Sequence variants of a minibinder against the immunity protein Tdi1

The starting design is a 76-residue minibinder that lays two helices against a T6SS immunity protein Tdi1 C-terminal domain-containing protein from Ruminococcus. Every structure and binding outcome described here is computed rather than measured.

Target sequence: MFEKILGTSEKVGATSCANKEEFLEIAAGNSFLDGLFTFFRKEDVKKWQKIFKEVFPALKEELAFFGYDWLGRLYFVDSATDNVKMVDAFDCEFYATDMPFESFLDDIADDPDGFLAAEFYEEWVDENGDPDLKYGSCIGYKVPLFLNGAEDIDNLDVTDLEVYWTITGDLYN

Starting binder sequence: GRLEAMNIPELLEEREHLREQKPIKLAKILAEYEQLKAEGAPPEHAERVRKVYLDVAPMFDRWIEDVNAQLAILRQ

Co-folded model of the target and the binder:
Amino acid sequence: MFEKILGTSEKVGATSCANKEEFLEIAAGNSFLDGLFTFFRKEDVKKWQKIFKEVFPALKEELAFFGYDWLGRLYFVDSATDNVKMVDAFDCEFYATDMPFESFLDDIADDPDGFLAAEFYEEWVDENGDPDLKYGSCIGYKVPLFLNGAEDIDNLDVTDLEVYWTITGDLYN
Amino acid sequence: GRLEAMNIPELLEEREHLREQKPIKLAKILAEYEQLKAEGAPPEHAERVRKVYLDVAPMFDRWIEDVNAQLAILRQ
Repeated sequence: MFEKILGTSEKVGATSCANKEEFLEIAAGNSFLDGLFTFFRKEDVKKWQKIFKEVFPALKEELAFFGYDWLGRLYFVDSATDNVKMVDAFDCEFYATDMPFESFLDDIADDPDGFLAAEFYEEWVDENGDPDLKYGSCIGYKVPLFLNGAEDIDNLDVTDLEVYWTITGDLYN
Repeated sequence: GRLEAMNIPELLEEREHLREQKPIKLAKILAEYEQLKAEGAPPEHAERVRKVYLDVAPMFDRWIEDVNAQLAILRQ
């Protein structure tokens, strides 16, 4: 299971695993697809539940984020549908992928420009150079779109993921 | 765009909302900046928050100017 996504990381030695739980142990804290997608460390899942609750205090459900992408968007499995959903800091909207966990990972491995906007990332890199993103960093919008920020590479900069979401919450609320 | 779809009462309400929200949002960003400094966070974290402050302040001013421009169009 998970051969496609596992094949996109040079640092992860495993080429397959038996189930989702084994995959998450292998993937925790590692980046895939040349930095386009990163899985959270297990100890950070509870931290991000708390951060996100502070960003959206009206939300009743505690979300278990399994990873984030280069734009700092957060990903979780929706318990009602068993499908992956994404939440975006720049418009503060929830987006359905309509795919279960394994299918979602196969999809981004096969077509990284679909959900992960790989061509937009390449445009940023062409202008700015390789960001060498560390765990917990992303390329986030300086002025969010809900505050009329432009959706282009000139409005993107490298930022700490926690700072990015904390400020987004302050600006949204 | 969005402002072009709004009538005069809606544009007036939008402008008042933006004027009310600008100081509130800037105060929240400033509070985050001060908190990061007090916690001894890496200097680059506070610097990113400072950059957000400097970008957001003129964004509100430009947004208000756009509302004023649309009001001027509709009032002619």

The binder's first helix runs along the target's C-terminal helix. Binder Lys25 and Lys28 form hydrogen bonds to the backbone at the end of the target chain, Lys25 and Ile29 rest against target Leu171, and binder Glu32 lies over target Thr166 and Ile167, near Asp170. On the binder's second helix, His45 and Arg48 meet the target around Thr159, Asp160 and Val163. Binder Val49, Val52 and Val56 cover target Ile167 and Leu171, while binder Met59 and Trp63 reach a target loop carrying Val143, Leu147 and Asn148. Each mutant is compared with the parent sequence, meaning the best design up to that point.

The first mutant, Met59Ala in the second helix, is predicted to bind more tightly. Methionine touches target Val143 and Leu147, whereas alanine reaches only Val143. In exchange, binder Asp55 now meets target Lys142, and binder Phe60 meets target Leu147. A smaller side chain may let its neighbours settle against the loop. Ala59 becomes part of the parent sequence.

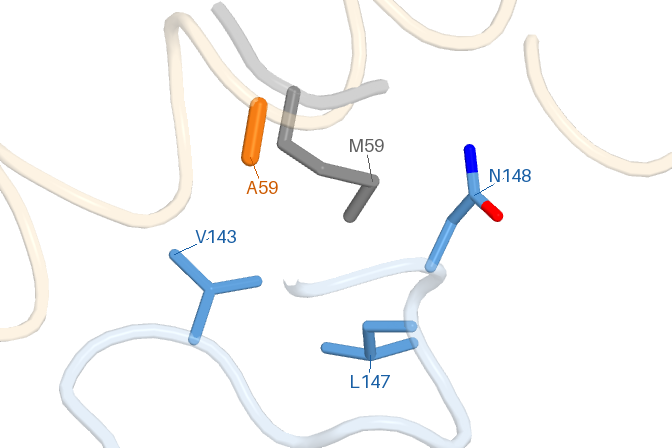
Met59Ala beside target Val143, Leu147 and Asn148, with the old side chain in gray, the new one in orange and target residues in blue. Each close-up shows one of several predicted models, with close polar atoms joined by dashes; some don't hold up in repeat predictions, and the text doesn't count them.

Val49Phe, also in the second helix, underperforms in silico. The ring keeps valine's contact with target Ile167 and adds Val163, but binder Glu32 loses its contact with Ile167. A rigid, bulky group may crowd the place where both binder helices meet the target. Val49 stays.

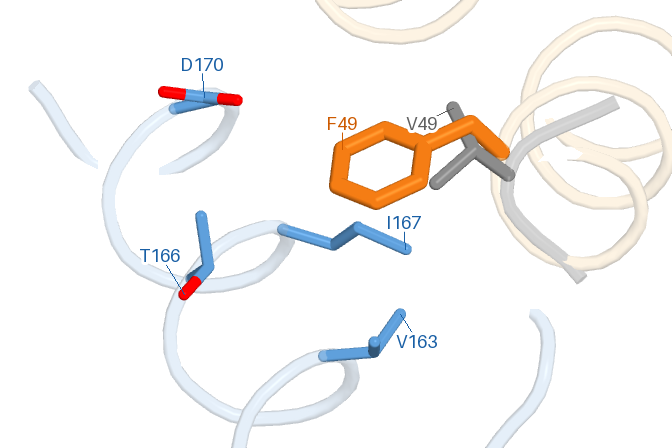
Val49Phe with target Val163, Thr166, Ile167 and Asp170.

Combining Lys28Tyr and Ala59Phe has a strongly negative predicted effect. In the parent sequence, Lys28 hydrogen-bonds to the backbone of target Asp170 and Asn173, and Ala59 sits against target Val143. The mutant cannot be placed reliably on the target. Lost hydrogen bonds or crowding at the loop could be responsible, and neither mutation is kept.

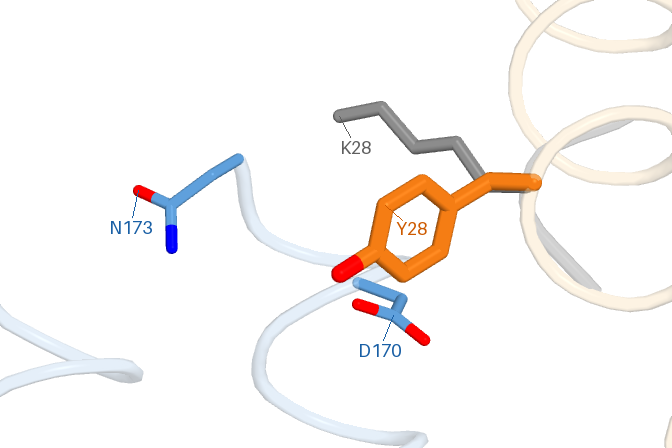
Lys28Tyr, laid onto the parent's pose, with target Asp170 and Asn173.

Val49Met is predicted to be harmless, though no improvement. Methionine touches target Leu171 as well as Ile167, and the binder shifts. Binder Lys25 leaves target Leu171 for Leu147, binder Lys28 moves its packing from Asp170 to Leu171, and binder Glu44 reaches target Val163. A flexible chain seems easier to accommodate here than a ring, but the gains and losses appear to cancel. The parent sequence is unchanged.

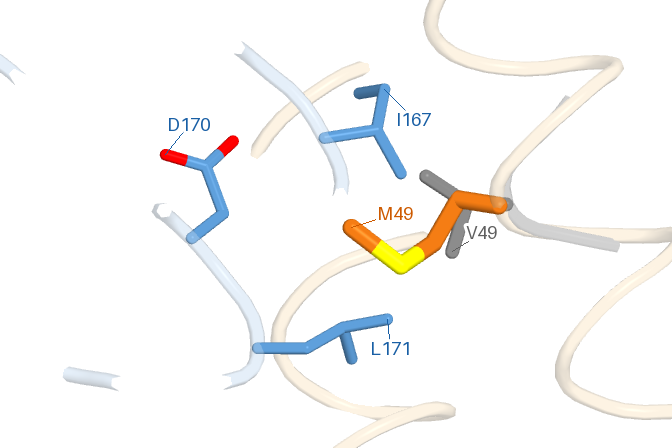
Val49Met, with the old binder laid onto the new pose, near target Ile167, Asp170 and Leu171.

The mutant carrying Lys25Tyr and Trp63Met is expected to be a much weaker binder. It replaces both the lysine that hydrogen-bonds to the backbone of target Leu171 and the tryptophan lying on target Leu147 and Asn148. No dependable binding arrangement emerges, so this mutant alone cannot show which change matters. It is set aside.

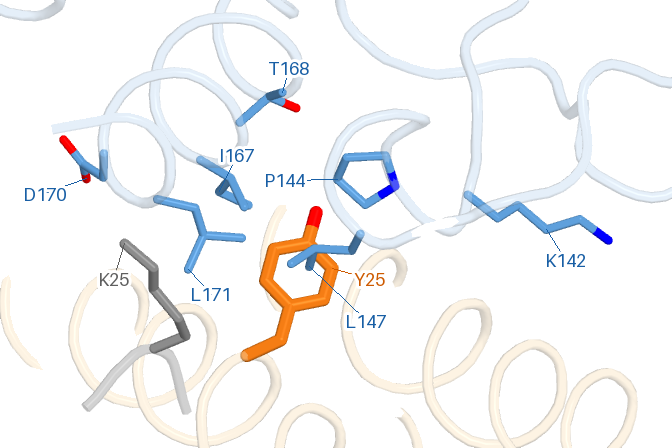
Lys25Tyr with nearby target residues, including Leu147, Ile167, Asp170 and Leu171.

His45Thr, in the second helix, has an essentially neutral predicted effect. Histidine hydrogen-bonds to target Asp160 and lies against it and Val163, while threonine only grazes them. Elsewhere, binder Arg48 gains a hydrogen bond to the backbone of target Val158, binder Glu32 touches target Asp170, and binder Val49 trades Ile167 for Val163. These adjustments may compensate for the shorter side chain. His45 is retained.

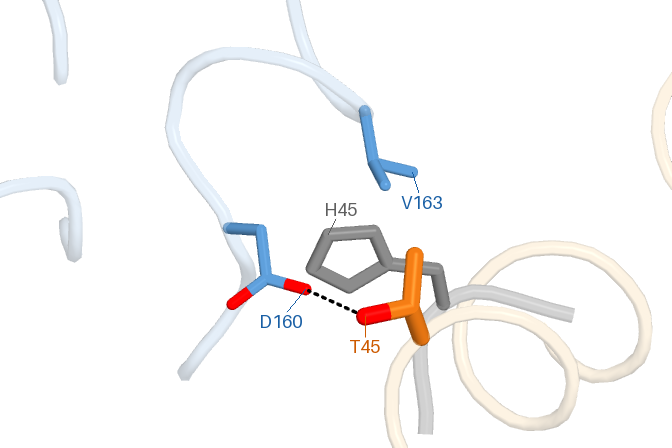
His45Thr with target Asp160 and Val163.

With Lys25Glu and Asp55Lys together, the design is predicted to bind far more weakly. Its position on the target is uncertain, but the old contacts suggest two explanations. Glutamate cannot donate the hydrogen bond that Lys25 gives to the backbone of target Leu171, and a lysine at binder position 55 would face the like charge of target Lys142. Both charge reversals are dropped.

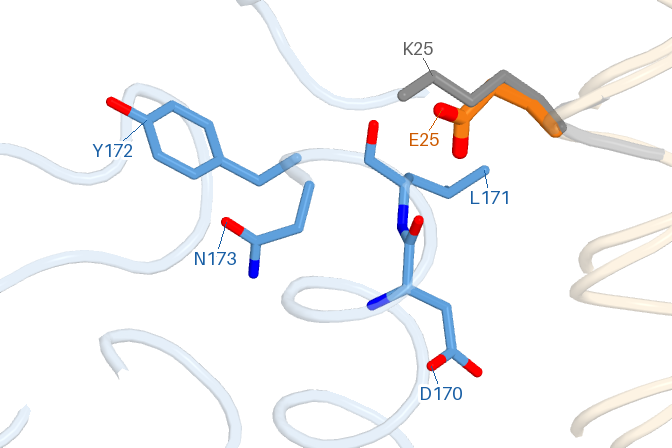
Lys25Glu, laid onto the parent's pose, with target Asp170, Leu171, Tyr172 and Asn173.

Ala59Leu is predicted to be harmful. Leucine still touches target Val143, but binder Asp55 and Phe60 lose the contacts with target Lys142 and Leu147 that appeared with alanine. Binder Lys28 also loses its hydrogen bond to the backbone of target Asp170. This supports the idea that bulk at position 59 holds neighbouring residues off the loop, and alanine stays.

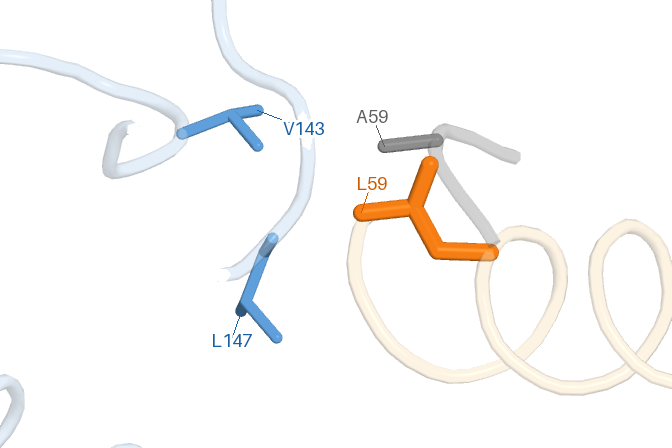
Ala59Leu with target Val143 and Leu147.

Lys28Thr, in the first helix, underperforms the parent sequence in silico. Threonine remains against target Asp170 but lacks lysine's hydrogen bonds to the backbone of Asp170 and Asn173, probably because it is too short. Target Ile167 meanwhile gains contact with binder Ile29 and loses it with Val49. Lys28 is kept.

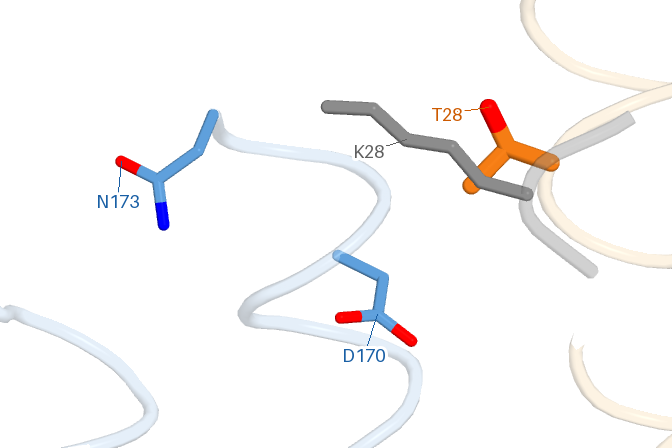
Lys28Thr with target Asp170 and Asn173.

For Lys25Met, the predicted effect is strongly negative. Methionine resembles lysine in length and could in principle lie against target Leu171, yet the mutant has no well-defined place on the target. Because this mutation comes alone, it points to the charged amino group and its backbone hydrogen bond as the likely requirement. Losing Lys25 could also account for the earlier pairs that replaced it, and the lysine remains.

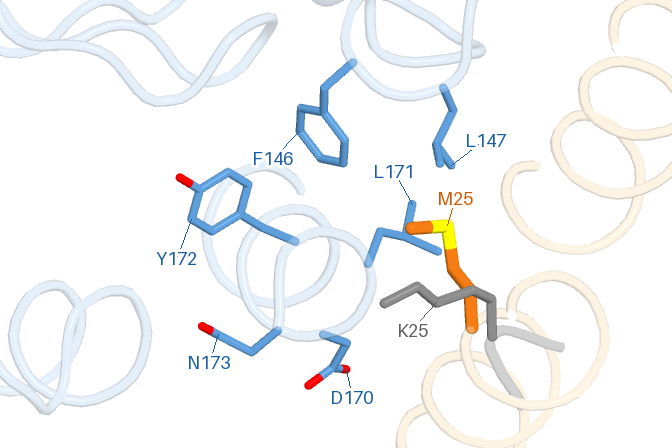
Lys25Met, laid onto the parent's pose, with target residues including Phe146, Leu147, Leu171 and Asn173.

Ala59Lys is expected to give a far weaker binder. Alanine's contact with target Val143 gives way to a complex too uncertain to interpret. A long, charged side chain plausibly suits this nonpolar spot even less than leucine does, especially with target Lys142 in the same loop. The mutation is not carried forward.

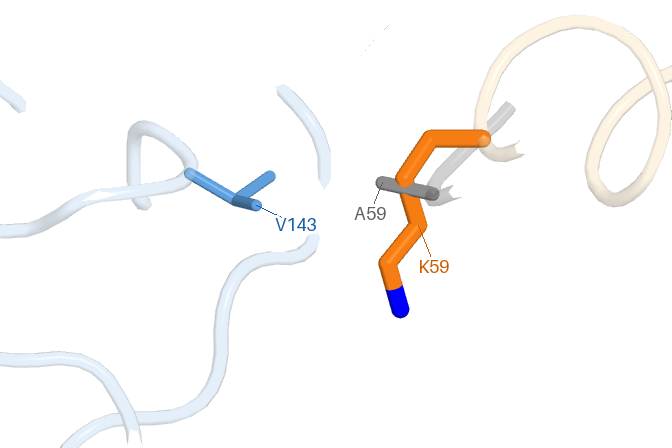
Ala59Lys with target Val143.

The pair Glu32Arg and Trp63Met outperforms the parent sequence by a wide margin in silico. Binder Glu32 puts a negative charge near target Asp170, whereas arginine forms a salt bridge with it and lies along Thr166 and Ile167. Binder Met63 covers target Leu147 and Asn148, as tryptophan does. Turning repulsion into attraction is the more evident explanation, although neither mutation is tested alone. The result also suggests that Lys25Tyr was the liability in the earlier pairing with Trp63Met. Both Arg32 and Met63 enter the parent sequence.

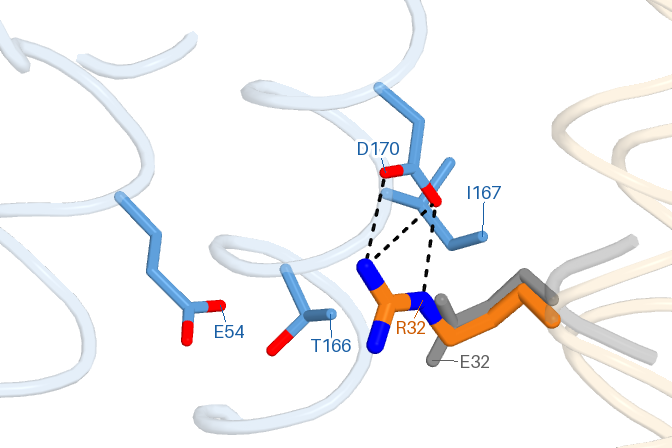
Glu32Arg with target Glu54, Thr166, Ile167 and Asp170.

His45Asn with Arg48Lys leaves predicted binding about the same. Asparagine stays against target Asp160 and Val163 without histidine's hydrogen bond. Lysine still touches target Thr159 but gives up arginine's contact with Val163 and its hydrogen bonds to Thr159 and the Tyr141 backbone. Such bonds may add little where water can replace them. Neither mutation is adopted.

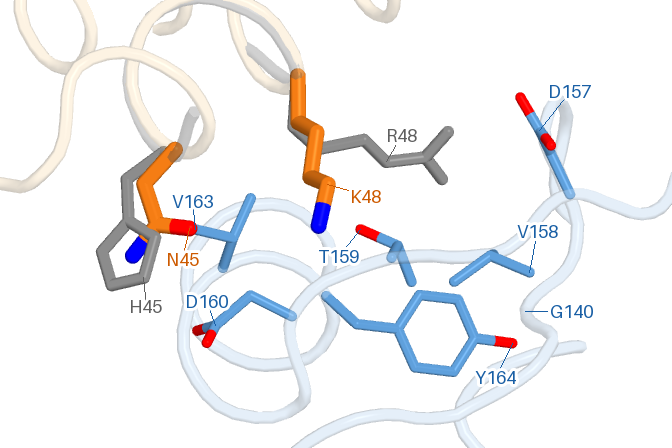
Arg48Lys and His45Asn with target residues including Asp157, Thr159, Asp160 and Val163.

Arg32Lys together with Asp55Glu is predicted to be neither helpful nor harmful. Lysine loses arginine's salt bridge to target Asp170 and hardly reaches Thr166 and Ile167. Glutamate, however, forms a salt bridge with target Lys142, which the shorter aspartate only brushes. Among other shifts, binder Lys51 pairs with target Asp157, while binder Lys28 and His45 lose hydrogen bonds. Gains in one area may offset losses in another, and the parent sequence stands.

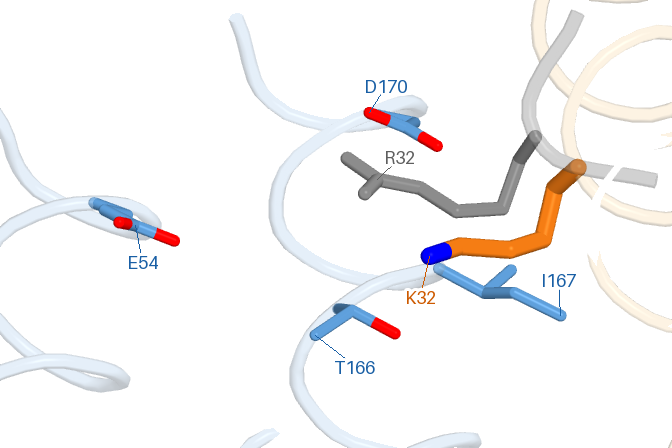
Arg32Lys with target Glu54, Thr166, Ile167 and Asp170.

The Arg48Phe mutant is predicted to bind more tightly. Arginine's hydrogen bonds to target Tyr141 and Thr159 disappear, and the ring settles against target Lys142, Asp157, Thr159 and Tyr164. Binder Lys51 gains a salt bridge with target Asp157, and binder Ile29 and Leu36 reach target Ile167 and Val163, respectively. Binder Lys28 and His45 lose hydrogen bonds to target Asn173 and Asp160, and binder Val49 leaves Ile167. The broad aromatic contact and the accompanying gains appear to outweigh these losses, and Phe48 is kept.

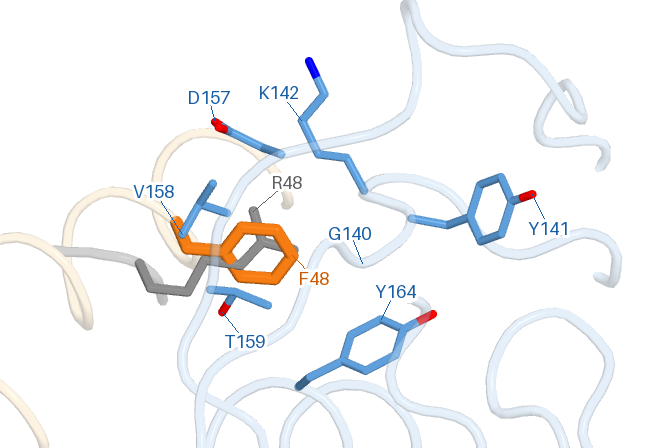
Arg48Phe with target residues including Tyr141, Lys142, Asp157, Thr159 and Tyr164.

The best design overall carries Glu32Arg, Arg48Phe, Met59Ala and Trp63Met. It is expected to be a much stronger binder than the starting design, and its interface is modelled with confidence.

Final binder sequence: GRLEAMNIPELLEEREHLREQKPIKLAKILARYEQLKAEGAPPEHAEFVRKVYLDVAPAFDRMIEDVNAQLAILRQ

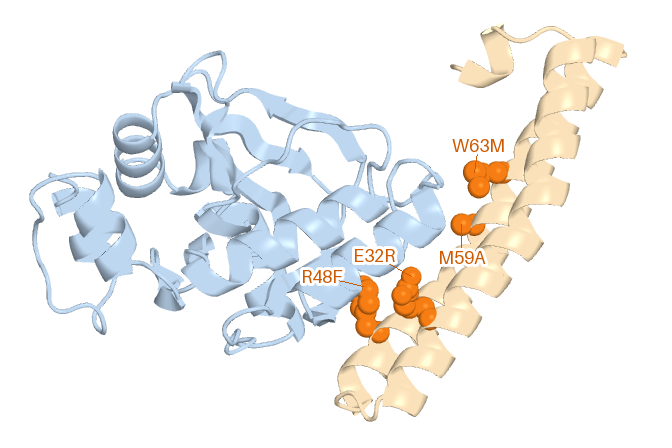
The final complex, with the target in pale blue, the binder in pale orange and side chains that differ from the start as orange spheres.

On the binder's first helix, the predictions favor long, positively charged side chains: lysines at 25 and 28 to hydrogen-bond to the target's C-terminal backbone, and arginine at 32 opposite target Asp170, although the gain there is seen only together with Met63. On the second helix, they favor phenylalanine at 48 against target Thr159 and Tyr164, and a small residue at 59 beside target Val143. Nonpolar binder residues at 29, 36, 56, 60 and 63 cover the target's helix and loop, while binder Lys51 and Asp55 pair with target Asp157 and Lys142. Binder position 45 appears tolerant, and 49 accepts valine or methionine. The predictions argue against replacing Lys25, shortening Lys28, placing phenylalanine at 49, or putting a bulky or positively charged side chain at 59.